The surface this nanobody covered was an acidic patch on a bacterial protein annotated as acyl-coenzyme A thioesterase THEM4: the end of a helix and the turn after it, a neighbouring loop, and part of a strand. All binding effects here were estimated from modelled structures, and none was tested by experiment.

Target sequence: MSEPIQNFYPDDVAICYGCGRNNEHGLHIQTHWDGEEGIARFIPKPYHTAFPGYVYGGLLASLIDCHSIGTAIAATYEAEGRAPNTEPEITYVTGNLNVSYLKPTPIGVELVLRSRVKALHERKAIITTSLYADGVETVRGETVAVRVPSRATMGQKDSQ

Starting nanobody: DVQLVESGGGLVQPGGSLRLSCAASGFTISTASMGWFRQAPGKEREFIGAILRYLESNYYEVSEKGRFTISRDNSKNTLYLQMNSLRPEDTAVYYCAAKPAKSSLGRPDYWGQGTLVTVSS

A model of the two together, with the target as the first chain:
Amino acid sequence: MSEPIQNFYPDDVAICYGCGRNNEHGLHIQTHWDGEEGIARFIPKPYHTAFPGYVYGGLLASLIDCHSIGTAIAATYEAEGRAPNTEPEITYVTGNLNVSYLKPTPIGVELVLRSRVKALHERKAIITTSLYADGVETVRGETVAVRVPSRATMGQKDSQ
Amino acid sequence: DVQLVESGGGLVQPGGSLRLSCAASGFTISTASMGWFRQAPGKEREFIGAILRYLESNYYEVSEKGRFTISRDNSKNTLYLQMNSLRPEDTAVYYCAAKPAKSSLGRPDYWGQGTLVTVSS
Repeated sequence: MSEPIQNFYPDDVAICYGCGRNNEHGLHIQTHWDGEEGIARFIPKPYHTAFPGYVYGGLLASLIDCHSIGTAIAATYEAEGRAPNTEPEITYVTGNLNVSYLKPTPIGVELVLRSRVKALHERKAIITTSLYADGVETVRGETVAVRVPSRATMGQKDSQ
Repeated sequence: DVQLVESGGGLVQPGGSLRLSCAASGFTISTASMGWFRQAPGKEREFIGAILRYLESNYYEVSEKGRFTISRDNSKNTLYLQMNSLRPEDTAVYYCAAKPAKSSLGRPDYWGQGTLVTVSS
């Protein structure tokens, strides 16, 4: 099983609420790229609720956002024939997040997110993501990931 | 046995054009990710562009200001690199590389031997 792409994010910027491994209060989303799609699994806590028995829609959007960006990063490393620990680092920020809530997502089961690359350009990627609860697609997203210069050329870090 | 054989390199004047070919055997290119790379003397190998298995109809290219175009002919199992408006700094050995099957994140599985392109002023 491959290491999640988020393990390769630099320590000092791995503080994202969604996927930052160094954010004590974060969701710690982990994206595994298999050469064709990005896969993440997540078990909501009881306090991630909206109405009793159902997961808060904003949390579901957070999962899709970070998992889609992780997928764009992993796919771009693969497209360029590079391991994810090589310089210059590949960094994307979210330019647009479109989320469709198809069915209520029950709390108490493991969620599976599957992302595919719809388009890949030099400075932009379009990622589609399906979120499943017990094999049923409950949420669908489309994310425009915008590639930004590596940290060697810039001092900004905020939109991961 | 997987083989990638590049051809079409040579000496060309600045402003000229070349078309490189990468003939593949041992796998079907239509189901593989394949890319072009180059390495100039004393430099690290540089990615040019690819056809990606997870992008059914799309090519991914790092722009040379529109000078290079990647294409393929599935009936000939061959990948191409069209290079236009060549400059002396394009002088390099050009490599074809492939990932014929779905694999983990990383470098291509197979490489060609390379074809030399020399652009002399």

Numbering runs sequentially along each chain rather than following an antibody scheme. At the start, the binder's Phe47, Leu52, Tyr54 and Tyr60 gathered around target Ala79 at the helix end. Binder Lys102 formed salt bridges with target Asp34 and Glu36, while binder Leu105 lay against target Trp33, Ala74, Tyr77, Glu78 and Pro84. Each variant was compared with its parent, the best design up to that point.

Ser103Gly, in CDR3, left predicted affinity about the same. The serine had only brushed target Asp34, Gly35 and Glu78, and glycine kept a faint contact with Asp34. Binder Tyr54 lost a hydrogen bond to the target Ala79 backbone without evident cost. The parent was retained.

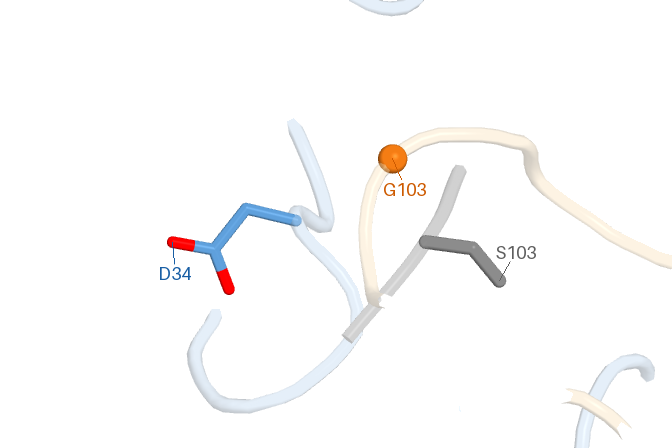
Ser103Gly near target Asp34, with the old side chain in gray, the new one in orange and target residues in blue. Dashes in these pictures mark polar contacts in a single prediction; some don't hold up in repeat predictions, and the text doesn't count them.

Pro108Val, also in CDR3, was computed to be neutral and was not kept. Valine, like proline, merely grazed target Gly81, so exchanging one compact nonpolar residue for another added no contact.

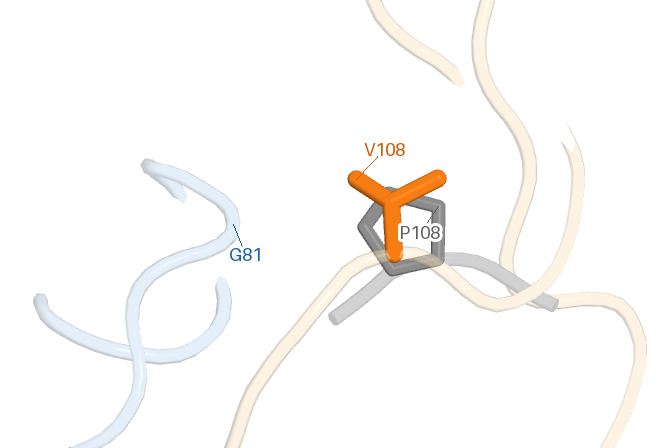
Pro108Val beside target Gly81.

Ser104Thr with Gly106Asp came out far behind in the prediction. In the parent's CDR3, Ser104 had no steady partner and Gly106 lay lightly against target Gly81 and Arg82. The variant could not be placed reliably on the target. The loop may have needed glycine's flexibility, or the acidic surface may have repelled aspartate, but neither replacement was tested alone.

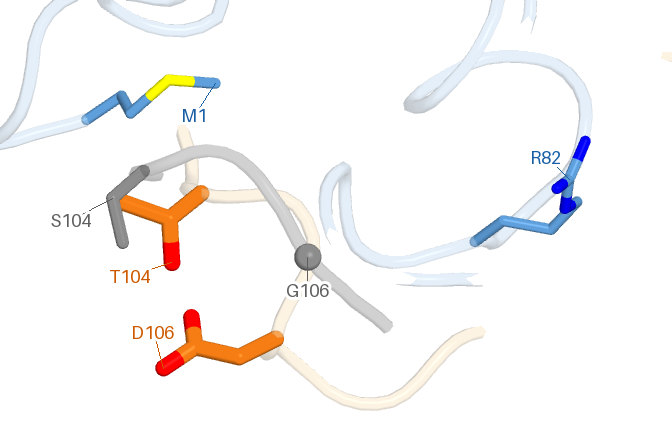
Ser104Thr and Gly106Asp with target Met1 and Arg82.

Lys102Tyr with Ser104Asp was predicted to diminish binding sharply, and gave no trustworthy bound structure. The pair removed the lysine that bridged target Asp34 and Glu36 and put a negative charge nearby in CDR3, which plausibly spoiled the charge match.

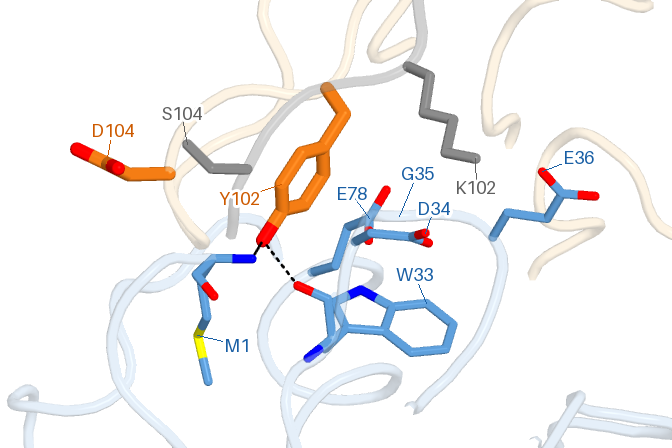
Lys102Tyr and Ser104Asp with target Met1, Trp33, Asp34, Gly35, Glu36 and Glu78.

With Pro108Tyr, the modelled interaction got stronger. Where proline had hardly reached target Gly81, tyrosine rested against it and hydrogen-bonded to the backbone of target Ala79, while binder Tyr54 gave up its own bond to that backbone. A flat ring can cover the exposed main chain at a glycine, and its reach may explain why it helped where valine had not. This variant became the parent.

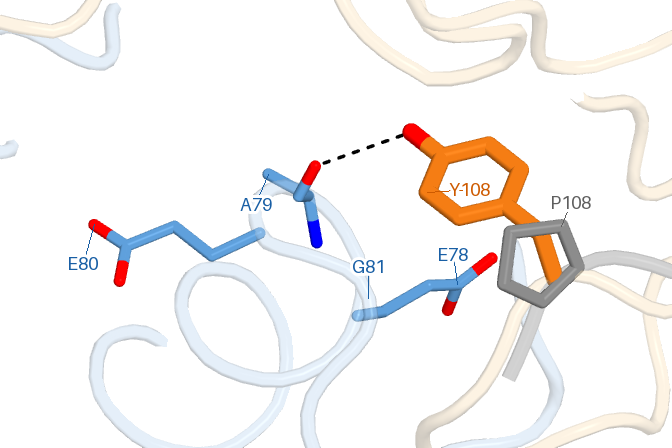
Pro108Tyr with target Glu78, Ala79, Glu80 and Gly81.

Predicted affinity rose with Arg107Pro, next door in CDR3. Arginine had skimmed target Gly81 and Arg82, and proline only skimmed Gly81, so the benefit was probably indirect. Binder Lys99 gained a salt bridge to target Glu78 and binder Leu105 picked up contact with target Tyr77, although binder Lys102 lost its bridge to target Glu36. Proline restricts the backbone and may have held the loop in a suitable shape. It was carried forward alongside Tyr108.

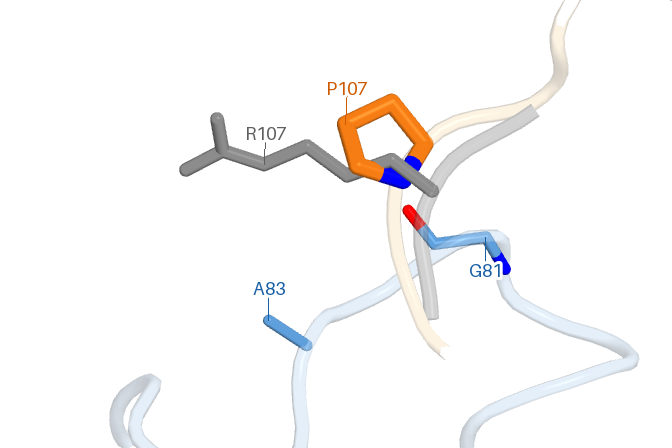
Arg107Pro near target Gly81 and Ala83.

Pro107His was computed to be unfavorable. Histidine made only glancing contact with target Gly81 and Ala83, and the bridge from binder Lys99 to target Glu78 disappeared. New contacts from binder Phe37 to target Glu80 and binder Leu105 to target Met1 did not compensate, consistent with a structural role for proline.

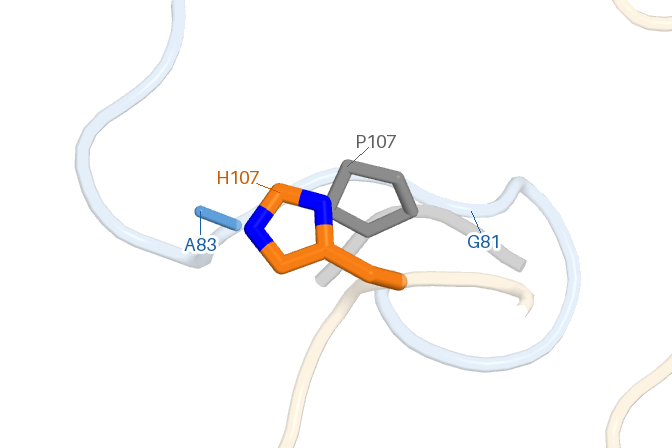
Pro107His near target Gly81 and Ala83.

Ala50Met, in CDR2, made predicted affinity fall steeply. Alanine had sat just within reach of target Ala79, and the variant had no dependable bound arrangement. The likeliest reading was that methionine needed more room than the helix end allowed.

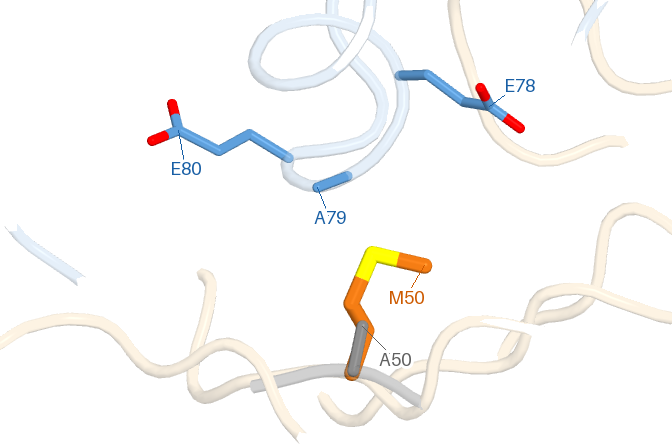
Ala50Met with target Glu78, Ala79 and Glu80.

Arg53Tyr, in CDR2, came out level with the parent in the prediction. Arginine's salt bridge, by now with target Glu78, gave way to a hydrogen bond and packing with target Glu36. In the binder's framework, Tyr59 took over from Tyr60 the contact with target Ala79 and the hydrogen bond to target Glu80. These trades apparently cancelled, and arginine stayed.

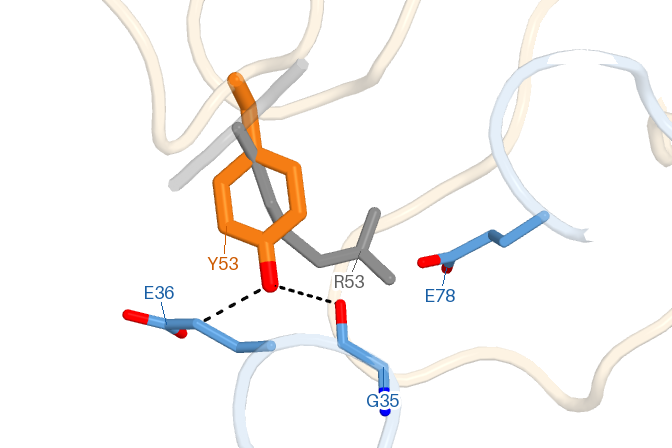
Arg53Tyr with target Gly35, Glu36 and Glu78.

Leu52Phe with Gly106Glu made the modelled interaction much weaker. Binder Leu52 had rested on target Ala79, and binder Gly106 had lain close to the target turn from Gly81 to Ala83. No convincing complex emerged to show new contacts. Crowding by phenylalanine was one possible cause, and another was the acidic residue at 106, a feature shared with the earlier aspartate variant.

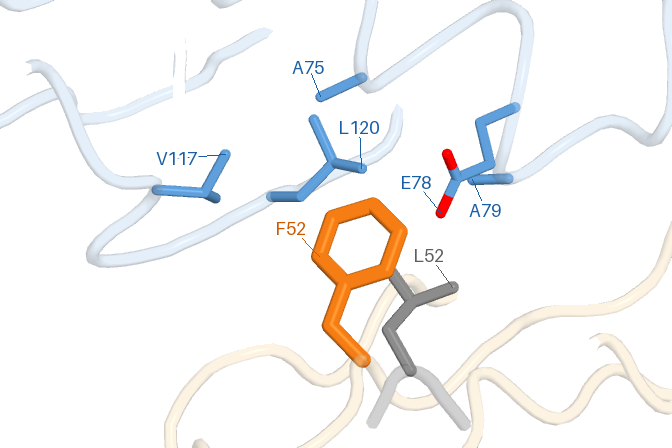
Leu52Phe with target Ala75, Glu78, Ala79, Val117 and Leu120.

Pro107Ser with Tyr108Leu was computed to be strongly unfavorable. Serine stayed at the fringe of target Gly81, and leucine still lay against that glycine but lost tyrosine's hydrogen bond and packing with target Ala79. Binder Tyr60 also shed contacts, while new polar links formed to target Gly35, Glu36 and Glu78. Losing both the rigid proline and the aromatic ring probably outweighed those links, though their shares could not be separated.

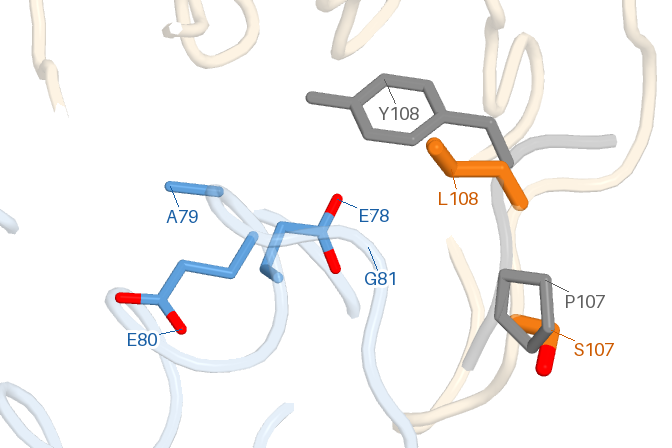
Pro107Ser and Tyr108Leu with target Glu78, Ala79, Glu80 and Gly81.

Pro107Leu came out behind in the prediction. Leucine brushed target Arg82 and Ala83 as well as Gly81, but binder Leu105 came away from target Trp33, Ala74 and Tyr77. As with histidine, the losses appeared elsewhere in CDR3, again suggesting that proline positioned its neighbours.

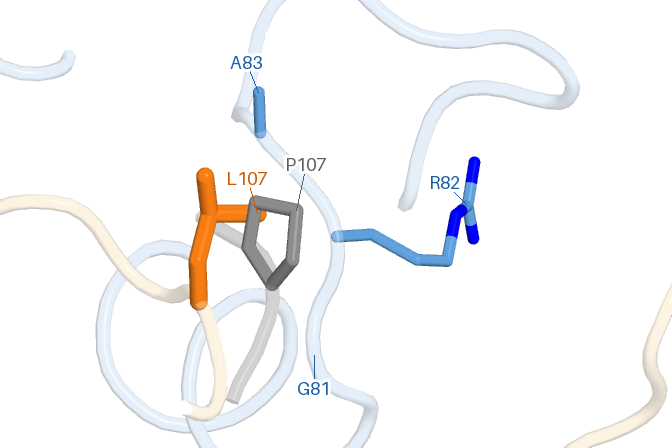
Pro107Leu with target Gly81, Arg82 and Ala83.

Tyr54Trp with Tyr108Phe left the modelled interaction essentially unchanged. In CDR2, tryptophan kept the contacts with target Trp33, Glu36 and Val117 and added target Ala75, Glu78 and Ala79. Phenylalanine stayed on target Gly81 but lost the packing and hydrogen bond with target Ala79. Either a gain offset a loss or neither mattered much, and the parent stood.

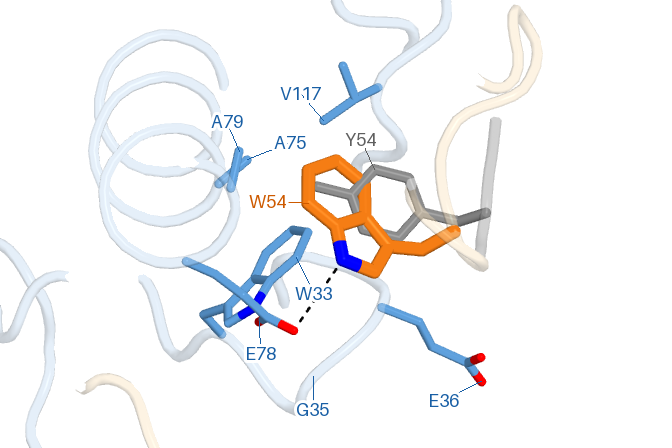
Tyr54Trp with target Trp33, Gly35, Glu36, Ala75, Glu78, Ala79 and Val117.

Ser33Thr with Ser103Gly was predicted to boost binding. In CDR1, serine had scarcely met target Glu78, whereas threonine, with its extra methyl group, both packed against it and hydrogen-bonded to it. Binder Gly103 made a main-chain hydrogen bond with the target Asp34 backbone. Binder Ala50 and Leu52 also gained packing, while binder Tyr54 left target Trp33 and Val117. Ser103Gly alone had been neutral in the starting design, which pointed to threonine or the combination, although the parent had changed since then. Both replacements were carried forward.

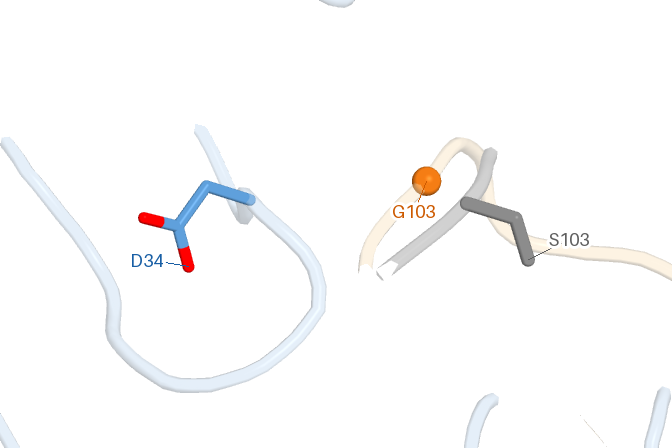
Ser103Gly beside target Asp34.

Tyr54Gly with Lys102Arg produced no appreciable change in predicted affinity and was not adopted. Arginine preserved the salt bridges to target Asp34 and Glu36, though it approached the like charge of target Arg116. Glycine gave up most of tyrosine's remaining contact with target Glu36, suggesting that the ring contributed little in this parent, unless arginine masked its loss.

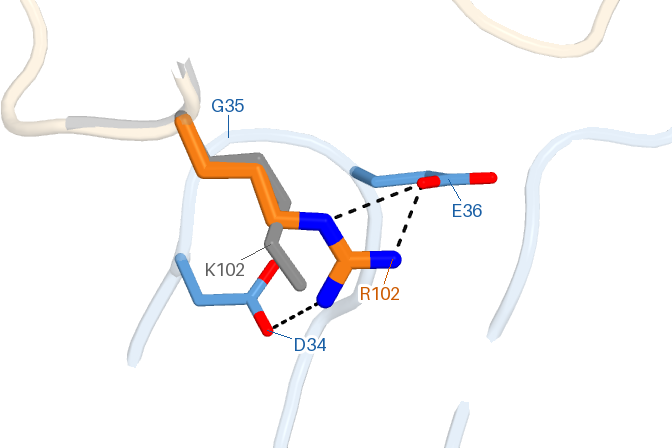
Lys102Arg with target Asp34, Gly35 and Glu36.

The best design overall carried Ser33Thr, Ser103Gly, Arg107Pro and Pro108Tyr. It came out far ahead of the start in the prediction, with a confidently modelled interface.

Final sequence: DVQLVESGGGLVQPGGSLRLSCAASGFTISTATMGWFRQAPGKEREFIGAILRYLESNYYEVSEKGRFTISRDNSKNTLYLQMNSLRPEDTAVYYCAAKPAKGSLGPYDYWGQGTLVTVSS

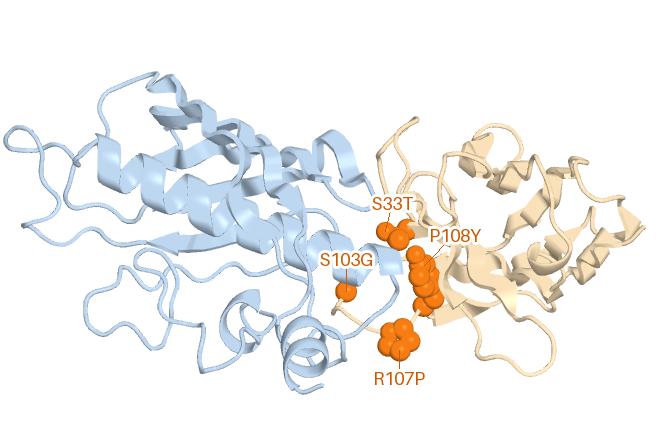
The final complex, with the target in pale blue, the binder in pale orange and side chains that differ from the start as orange spheres.

Taken together, the predictions favored a binder that enclosed the helix end and complemented the surrounding negative charge. Binder Thr33, Arg53 and Lys99 met target Glu78 with hydrogen bonds or salt bridges, though tyrosine was tolerated at 53. A positive side chain at binder position 102 suited target Asp34 and Glu36, with Gly103 pairing backbone to backbone beside it. Nonpolar packing came from binder Phe47, Ala50 and Leu52 around target Ala79, and from binder Leu105 against target Trp33 and Tyr77. The binder's CDR3 did best with proline at 107 and an aromatic ring at 108, where tyrosine could also bond to the target backbone.

The predictions argued against extra bulk at binder position 50 and against replacing Pro107. Less certainly, because these came only in pairs, they also disfavored acidic residues at 104 or 106, phenylalanine at 52 and loss of the positive charge at 102.